The binder covers a largely nonpolar patch on a bacterial hydrogenase maturation protease, formed by two helical stretches and bordered by loops. It meets this surface mainly with its third helix and first two strands.

Target sequence: MIAVVACGNPNRSDDGAGLAVLQLLKTRRLGQDPDVRLLDAGTDGMAAMFAARGCRTLIIIDACRSGSAPGAIFEVPGSELTQRYEPGLNLHDFRWDHALFAGKSIFREAFPDDIVVFLIEAKQFDLGLSLSDAVSGAVSKATDRIEGIVQIRLSCMSRG

Starting binder sequence: EIKLSYFNLDEMEDDGLAELSDGGPALLAKIDDKGYSFLIFNPEQGEEFAKDFFKRFVKYAELDKDHTYEVNLAFVNEENIKVLLKAEVN

In silico complex, binder last:
Amino acid sequence: MIAVVACGNPNRSDDGAGLAVLQLLKTRRLGQDPDVRLLDAGTDGMAAMFAARGCRTLIIIDACRSGSAPGAIFEVPGSELTQRYEPGLNLHDFRWDHALFAGKSIFREAFPDDIVVFLIEAKQFDLGLSLSDAVSGAVSKATDRIEGIVQIRLSCMSRG
Amino acid sequence: EIKLSYFNLDEMEDDGLAELSDGGPALLAKIDDKGYSFLIFNPEQGEEFAKDFFKRFVKYAELDKDHTYEVNLAFVNEENIKVLLKAEVN
Repeated sequence: MIAVVACGNPNRSDDGAGLAVLQLLKTRRLGQDPDVRLLDAGTDGMAAMFAARGCRTLIIIDACRSGSAPGAIFEVPGSELTQRYEPGLNLHDFRWDHALFAGKSIFREAFPDDIVVFLIEAKQFDLGLSLSDAVSGAVSKATDRIEGIVQIRLSCMSRG
Repeated sequence: EIKLSYFNLDEMEDDGLAELSDGGPALLAKIDDKGYSFLIFNPEQGEEFAKDFFKRFVKYAELDKDHTYEVNLAFVNEENIKVLLKAEVN
């Protein structure tokens, strides 16, 4: 089982980038594969954590603001992005990076070791339902790249 | 009470033990009747975050119908584990 989890708030403009990638992936052949789970976790780290349980691979898709050019795509191992909880964290702010830590702690060997995080550099997160042009272009590129990764993982599962 | 003979604090050799010196909330889960796994909350997060986490975890566990869960919210220190809330799911 491969979990592909979209994160972010689609009511915040480019923060909908992850969901946009997920929606395009649903139109591909992998969107009907019984070994592929496509989930929109929104901003809920708990949903992401449970979607990953029992999966061999977890792919997370989210937007970021790092000072890079809007539309930049970062492909990062999930182990480099695991986040411990900070003082005063409210459960409404419990996101996928916290869920990586909690999921490994609770589910142990049932939590995937193969974790890839795709971050798309946002232009802005103002209220809005539209993606910026740069992020829209990045969504298409990220979709193709993630589809390729999933197909490789599926091939490995078939061979044992 | 929870039977936690397998969670002797002297045998807990991860980074979480240093965070238990004053005691604090933890989530202990037994999934499919396997041994307990645990998540130790940051001591500064307080009991309210731990209770909210427990409740939401249980709700998601109810949706994972292929697995059975025993979920415990506990207060843990170097000598004791005191179960505060318990849910058995599926």

All structures and binding effects here are computed from a model of the interface, not measured. Each trial swaps binder residues in the parent sequence, the best design so far, and is compared with that parent.

## Trial 1

Would Phe57Tyr with Asp64Pro make the binder better?

Prediction: Probably not; it looks far worse. Phe57, in the third helix, lies against target Met46, Met49, Phe50, Ile106 and Phe107, while loop residue Asp64 grazes target Arg53. The variant cannot be placed reliably. A hydroxyl may suit this oily pocket poorly, though proline could also distort the loop.

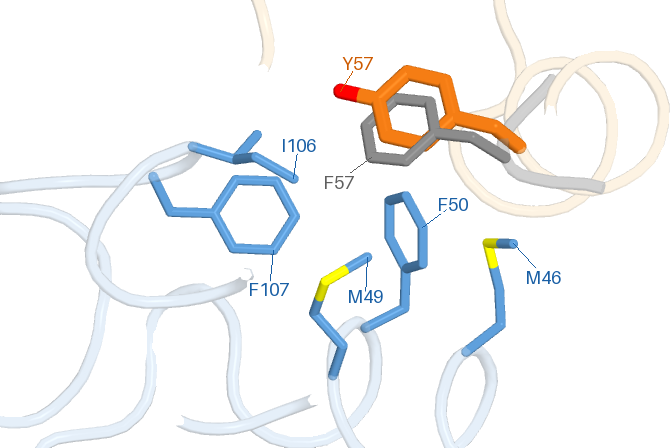
Phe57Tyr, with the old side chain gray, the new one orange, and target Met46, Met49, Phe50, Ile106 and Phe107 blue. Only one of the repeated predictions is pictured each time, with dashes for its possible hydrogen bonds; the text goes by what most predictions agree on, which may be fewer bonds.

## Trial 2

Is the Ala61Lys variant a poorer binder than the parent sequence?

Prediction: Yes, a much poorer one. Ala61, in the third helix, rests on target Phe50, and with lysine no dependable binding arrangement emerges. A long, charged chain probably fits badly where a methyl group meets the ring.

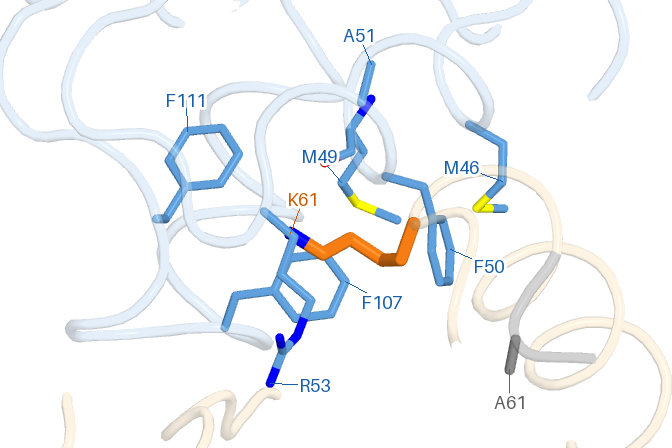
Ala61Lys overlaid on the parent's pose, near target Met49, Phe50, Arg53 and Phe107.

## Trial 3

Does Tyr69Leu compromise recognition of the target?

Prediction: Yes, recognition is compromised. Tyr69, in the third strand, presses on target Phe50, whereas leucine only brushes target Arg53. Binder Phe49 also loses target Asn90, and binder Asp52 and Arg56 lose target Leu91. Leucine seems too short to replace the aromatic contact.

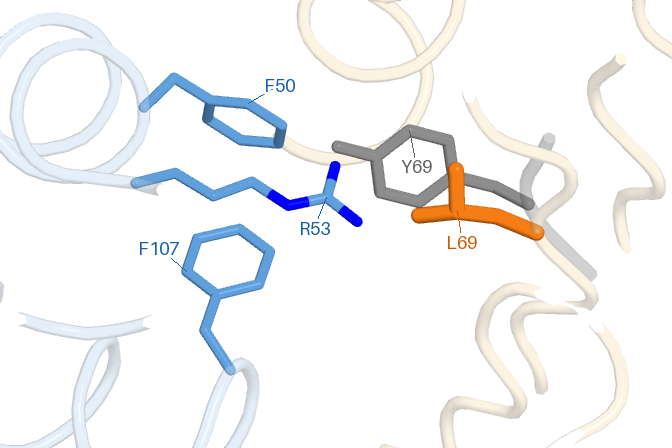
Tyr69Leu beside target Phe50, Arg53 and Phe107.

## Trial 4

Does Lys59Glu disrupt the binder's association with the target?

Prediction: No, association is promoted. Neither side chain at this third-helix position touches the target steadily, and binder Tyr60 even stops packing against target Asp44. The contacts do not explain the gain, though the charge reversal might act indirectly. Lys59Glu joins the parent sequence.

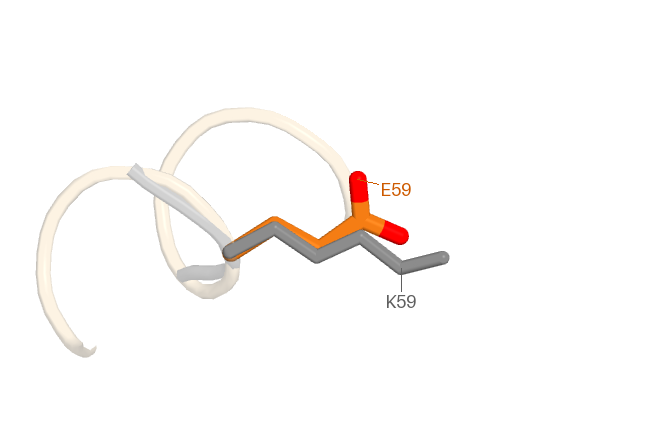
Lys59Glu, with no target residue near enough to draw.

## Trial 5

What do Ile2Leu and Asn42Arg together do to affinity?

Prediction: They lower it sharply. Position 2, in the first helix, has no lasting target contact either way. Loop residue Asn42 skims target Tyr85 and Pro87, but arginine keeps neither, and binder Gln45 loses its packing on Tyr85. A disturbed loop is plausible, although the swaps cannot be separated.

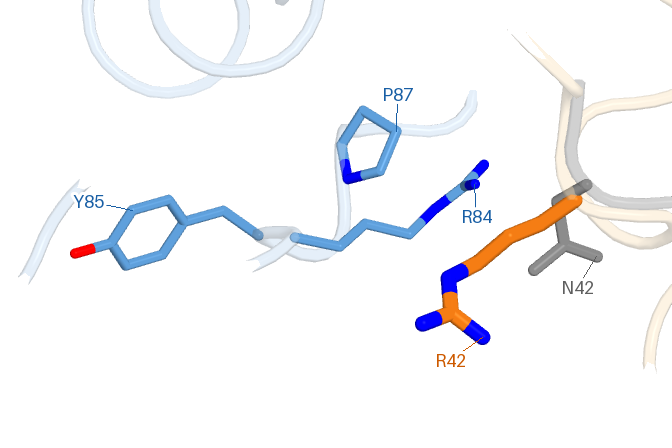
Asn42Arg near target Arg84, Tyr85 and Pro87.

## Trial 6

Would Ile40Val plus Phe53Leu improve the binder?

Prediction: Probably not; it looks much worse. Phe53, in the third helix, spans target Met46, Leu91, Phe94 and Ile106; leucine reaches only Met46 and Phe94. In the second strand, Val40 lacks Ile40's backbone hydrogen bond to target Tyr85. The binder shifts, and its Ser37 hydrogen bond moves from the backbone of target Ile106 to that of Ser105. The smaller side chains may fill the interface too loosely.

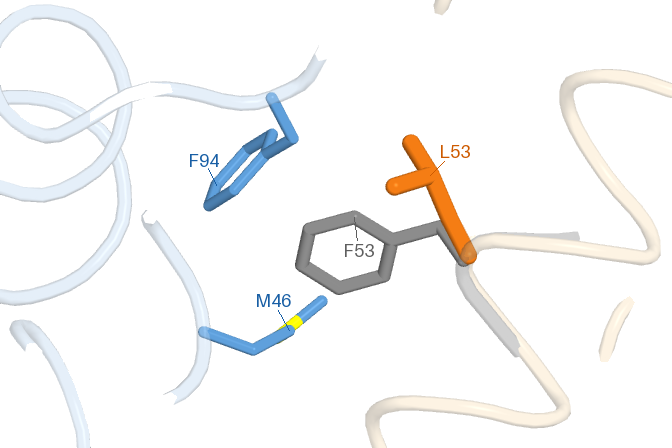
Phe53Leu with target Met46 and Phe94, the old binder overlaid on the new pose.

## Trial 7

Does the variant with Phe38Leu and Gln45Asn bind more poorly than its parent?

Prediction: Yes, far more poorly. Phe38, in the second strand, only grazes target Ser105. Loop residue Gln45 lies against target Tyr85 and Pro87 and hydrogen-bonds to the backbone of target Glu86. The variant's placement is uncertain. The shorter asparagine may miss that bond, but Leu38 could also contribute.

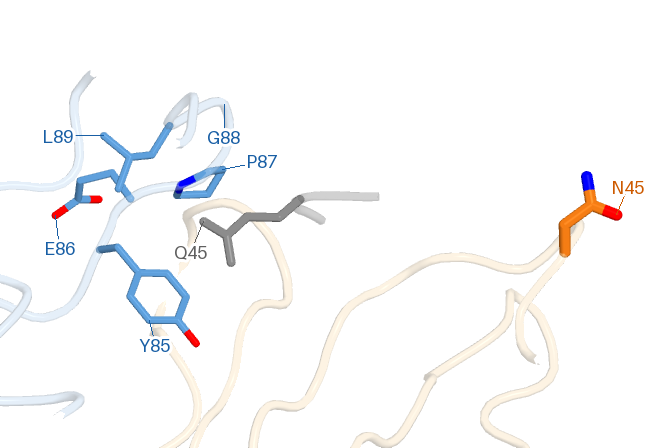
Gln45Asn overlaid on the parent's pose, beside target Tyr85, Glu86 and Pro87.

## Trial 8

Do Ile31Val and Leu39Met impair recognition of the target?

Prediction: Yes, severely. Ile31, in the first strand, meets target Phe107, and Leu39, in the second, nestles against target Phe101, Ala102 and Ile106. Neither replacement holds a steady contact, the binder moves, and its Ser37 no longer packs against Ile106. Both swaps stay nonpolar, which suggests that shape matters here.

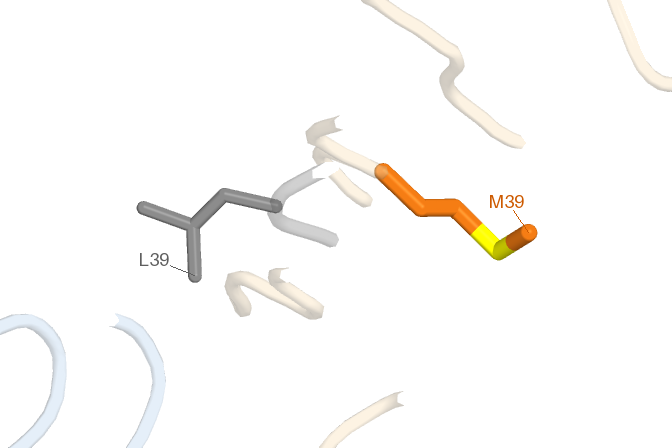
Leu39Met, the old binder overlaid on the new pose, with no target residue near enough to draw.

## Trial 9

Does Phe38His disrupt association with the target?

Prediction: Yes, association is badly disrupted. Phe38 brushes target Ser105 from the second strand, and histidine adds only faint contacts with target Ile106 and Arg108. Elsewhere, binder Tyr69 loses target Phe50. That loss may matter, but the local contacts do not account for so large a drop.

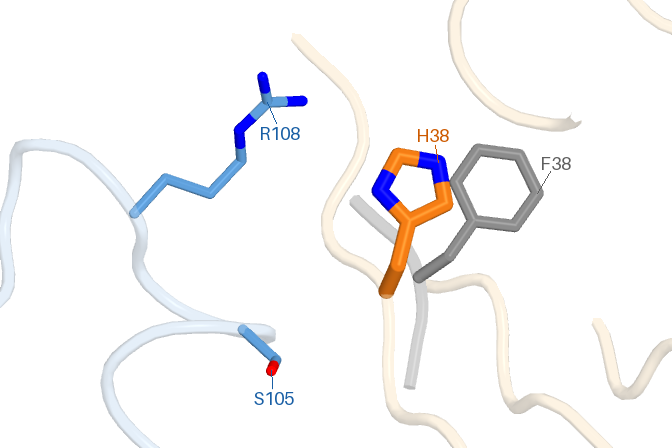
Phe38His near target Ser105 and Arg108.

## Trial 10

What does Phe53Gln do to affinity for the target?

Prediction: It lowers it greatly. The Phe53 ring sits among target Met46, Leu91, Phe94 and Ile106, and with glutamine the model finds no convincing complex. This nonpolar pocket probably needs a large hydrophobic group and offers an amide little to hydrogen-bond with.

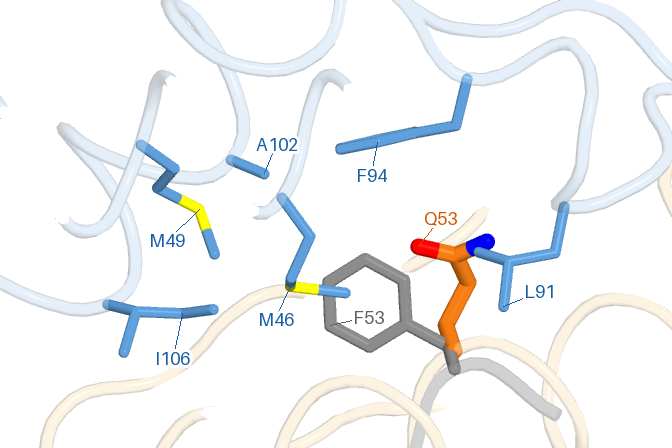
Phe53Gln overlaid on the parent's pose, among target Met46, Leu91, Phe94 and Ile106.

## Trial 11

Would Phe41Val make the binder better?

Prediction: Probably not; it looks far worse. Phe41, in the loop after the second strand, leans on target Tyr85. The valine variant has no trustworthy position on the target. A short, branched side chain likely cannot replace the contact between two rings.

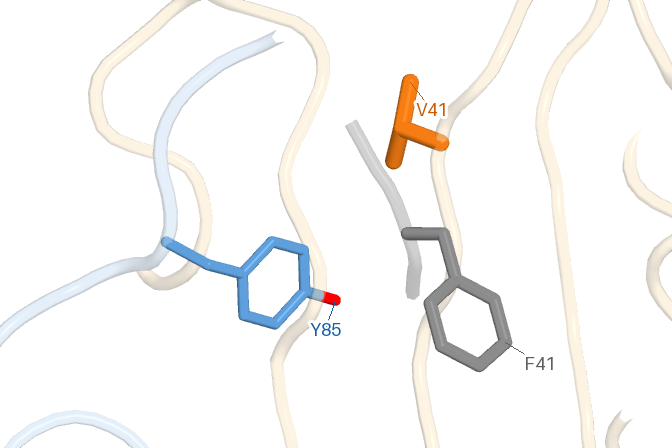
Phe41Val overlaid on the parent's pose, beside target Tyr85.

## Trial 12

Is the variant with Phe38His and Leu85Lys a poorer binder than the parent sequence?

Prediction: No, it is a better binder. His38 grazes target Ser105, as Phe38 does, and binder position 85, in the fourth strand, has no steady target contact before or after. Since Phe38His alone fares badly in trial 9, Leu85Lys makes the difference when histidine is present, though its effect alone is untested. The contacts do not show why. Both swaps enter the parent sequence.

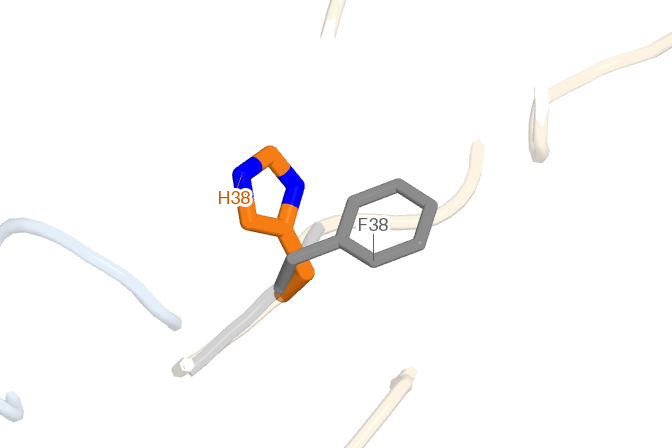
Phe38His, with no target residue near enough to draw.

## Trial 13

Do Ile40Ala and Ala61Gly compromise recognition?

Prediction: Yes, recognition suffers greatly. In this parent, Ile40 lightly touches target Tyr85 and Ala61 rests on target Phe50. The variant cannot be positioned with confidence. Both swaps remove nonpolar bulk, and glycine may loosen the helix, so either could be responsible.

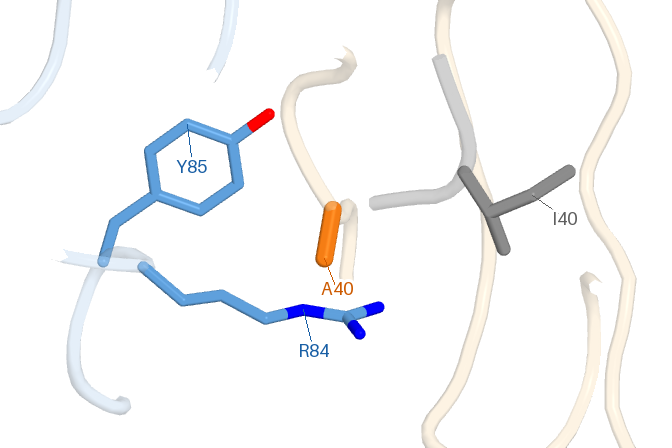
Ile40Ala overlaid on the parent's pose, near target Arg84 and Tyr85.

## Trial 14

Do Ala29Val and Phe57His disrupt association?

Prediction: Yes, strongly. In the first strand, Val29 firms up alanine's faint contact with target Ile106. His57 keeps target Met46, Phe50 and Ile106 but loses Met49 and Phe107. The binder shifts, parting its Leu27, Leu39 and Arg56 from target Ile106, Tyr85 and Met46, respectively. As with tyrosine, a more polar ring may suit this pocket poorly, though neither is tested alone.

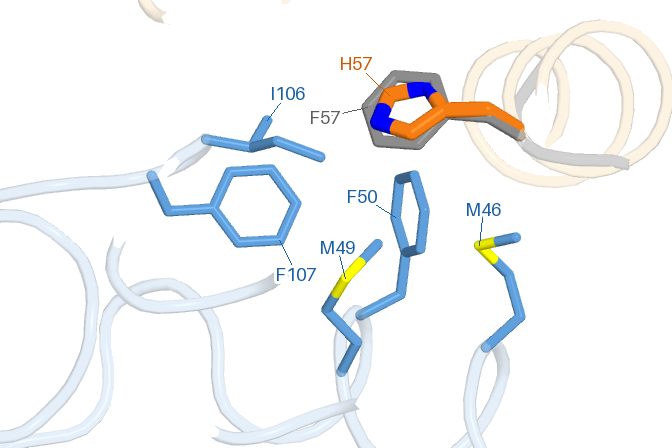
Phe57His among target Met46, Met49, Phe50, Ile106 and Phe107.

## Trial 15

What do Phe49Met and Phe53Asp do to affinity?

Prediction: They lower it steeply. From the third helix, Phe49 covers target Leu89, Asn90 and Leu91, while Phe53 fills the neighboring nonpolar pocket. No reliable complex forms in the model. Burying aspartate is probably costly, in keeping with the glutamine result, but methionine's share is unknown.

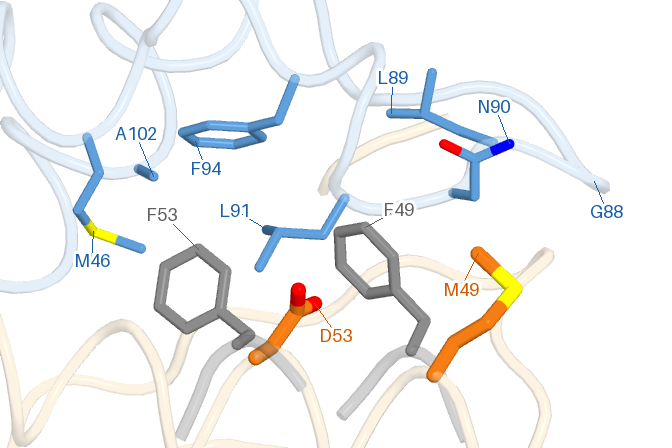
Phe49Met and Phe53Asp overlaid on the parent's pose, near target Met46, Leu89, Asn90, Leu91 and Phe94.

## The overall best design

The best design comes from trial 12 and carries Phe38His, Lys59Glu and Leu85Lys. It is predicted to bind far better than the start, with a confidently modelled interface.

Final sequence: EIKLSYFNLDEMEDDGLAELSDGGPALLAKIDDKGYSHLIFNPEQGEEFAKDFFKRFVEYAELDKDHTYEVNLAFVNEENIKVLKKAEVN

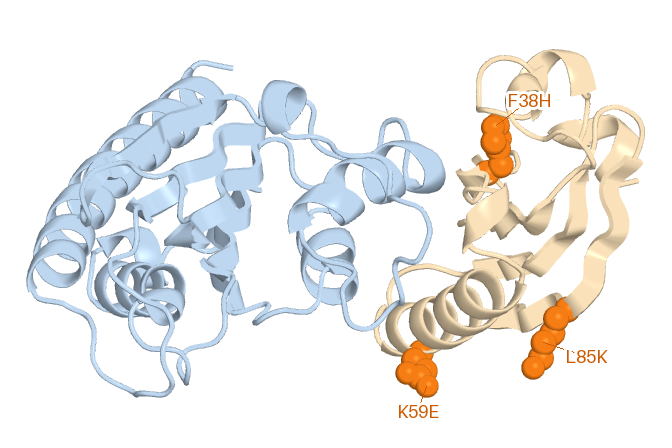
The final complex, with the target pale blue, the binder pale orange and the changed side chains as orange spheres.

The predictions favor a nonpolar, aromatic center: binder Phe53 and Phe57 against target Met46 and Ile106, with Phe49 beside them on target Leu91. Target Phe50 appears to want both small Ala61 and aromatic Tyr69 from the binder, and target Tyr85 the ring of binder Phe41. Binder Leu27, Ile31 and Leu39 add aliphatic packing along the target helix bearing Ile106. At the rim, binder Arg56 forms a salt bridge with target Asp44, and binder Tyr60, His67 and Ser37 hydrogen-bond to target Asp44, Arg53 and the Ile106 backbone, respectively, though no trial swaps these binder residues.

The predictions argue against shrinking the aromatic side chains, putting polar groups into the central pocket or crowding binder position 61. The modelled gains come from swaps with little or no target contact, so such positions are worth exploring, bearing in mind that a swap's effect can depend on the others it accompanies.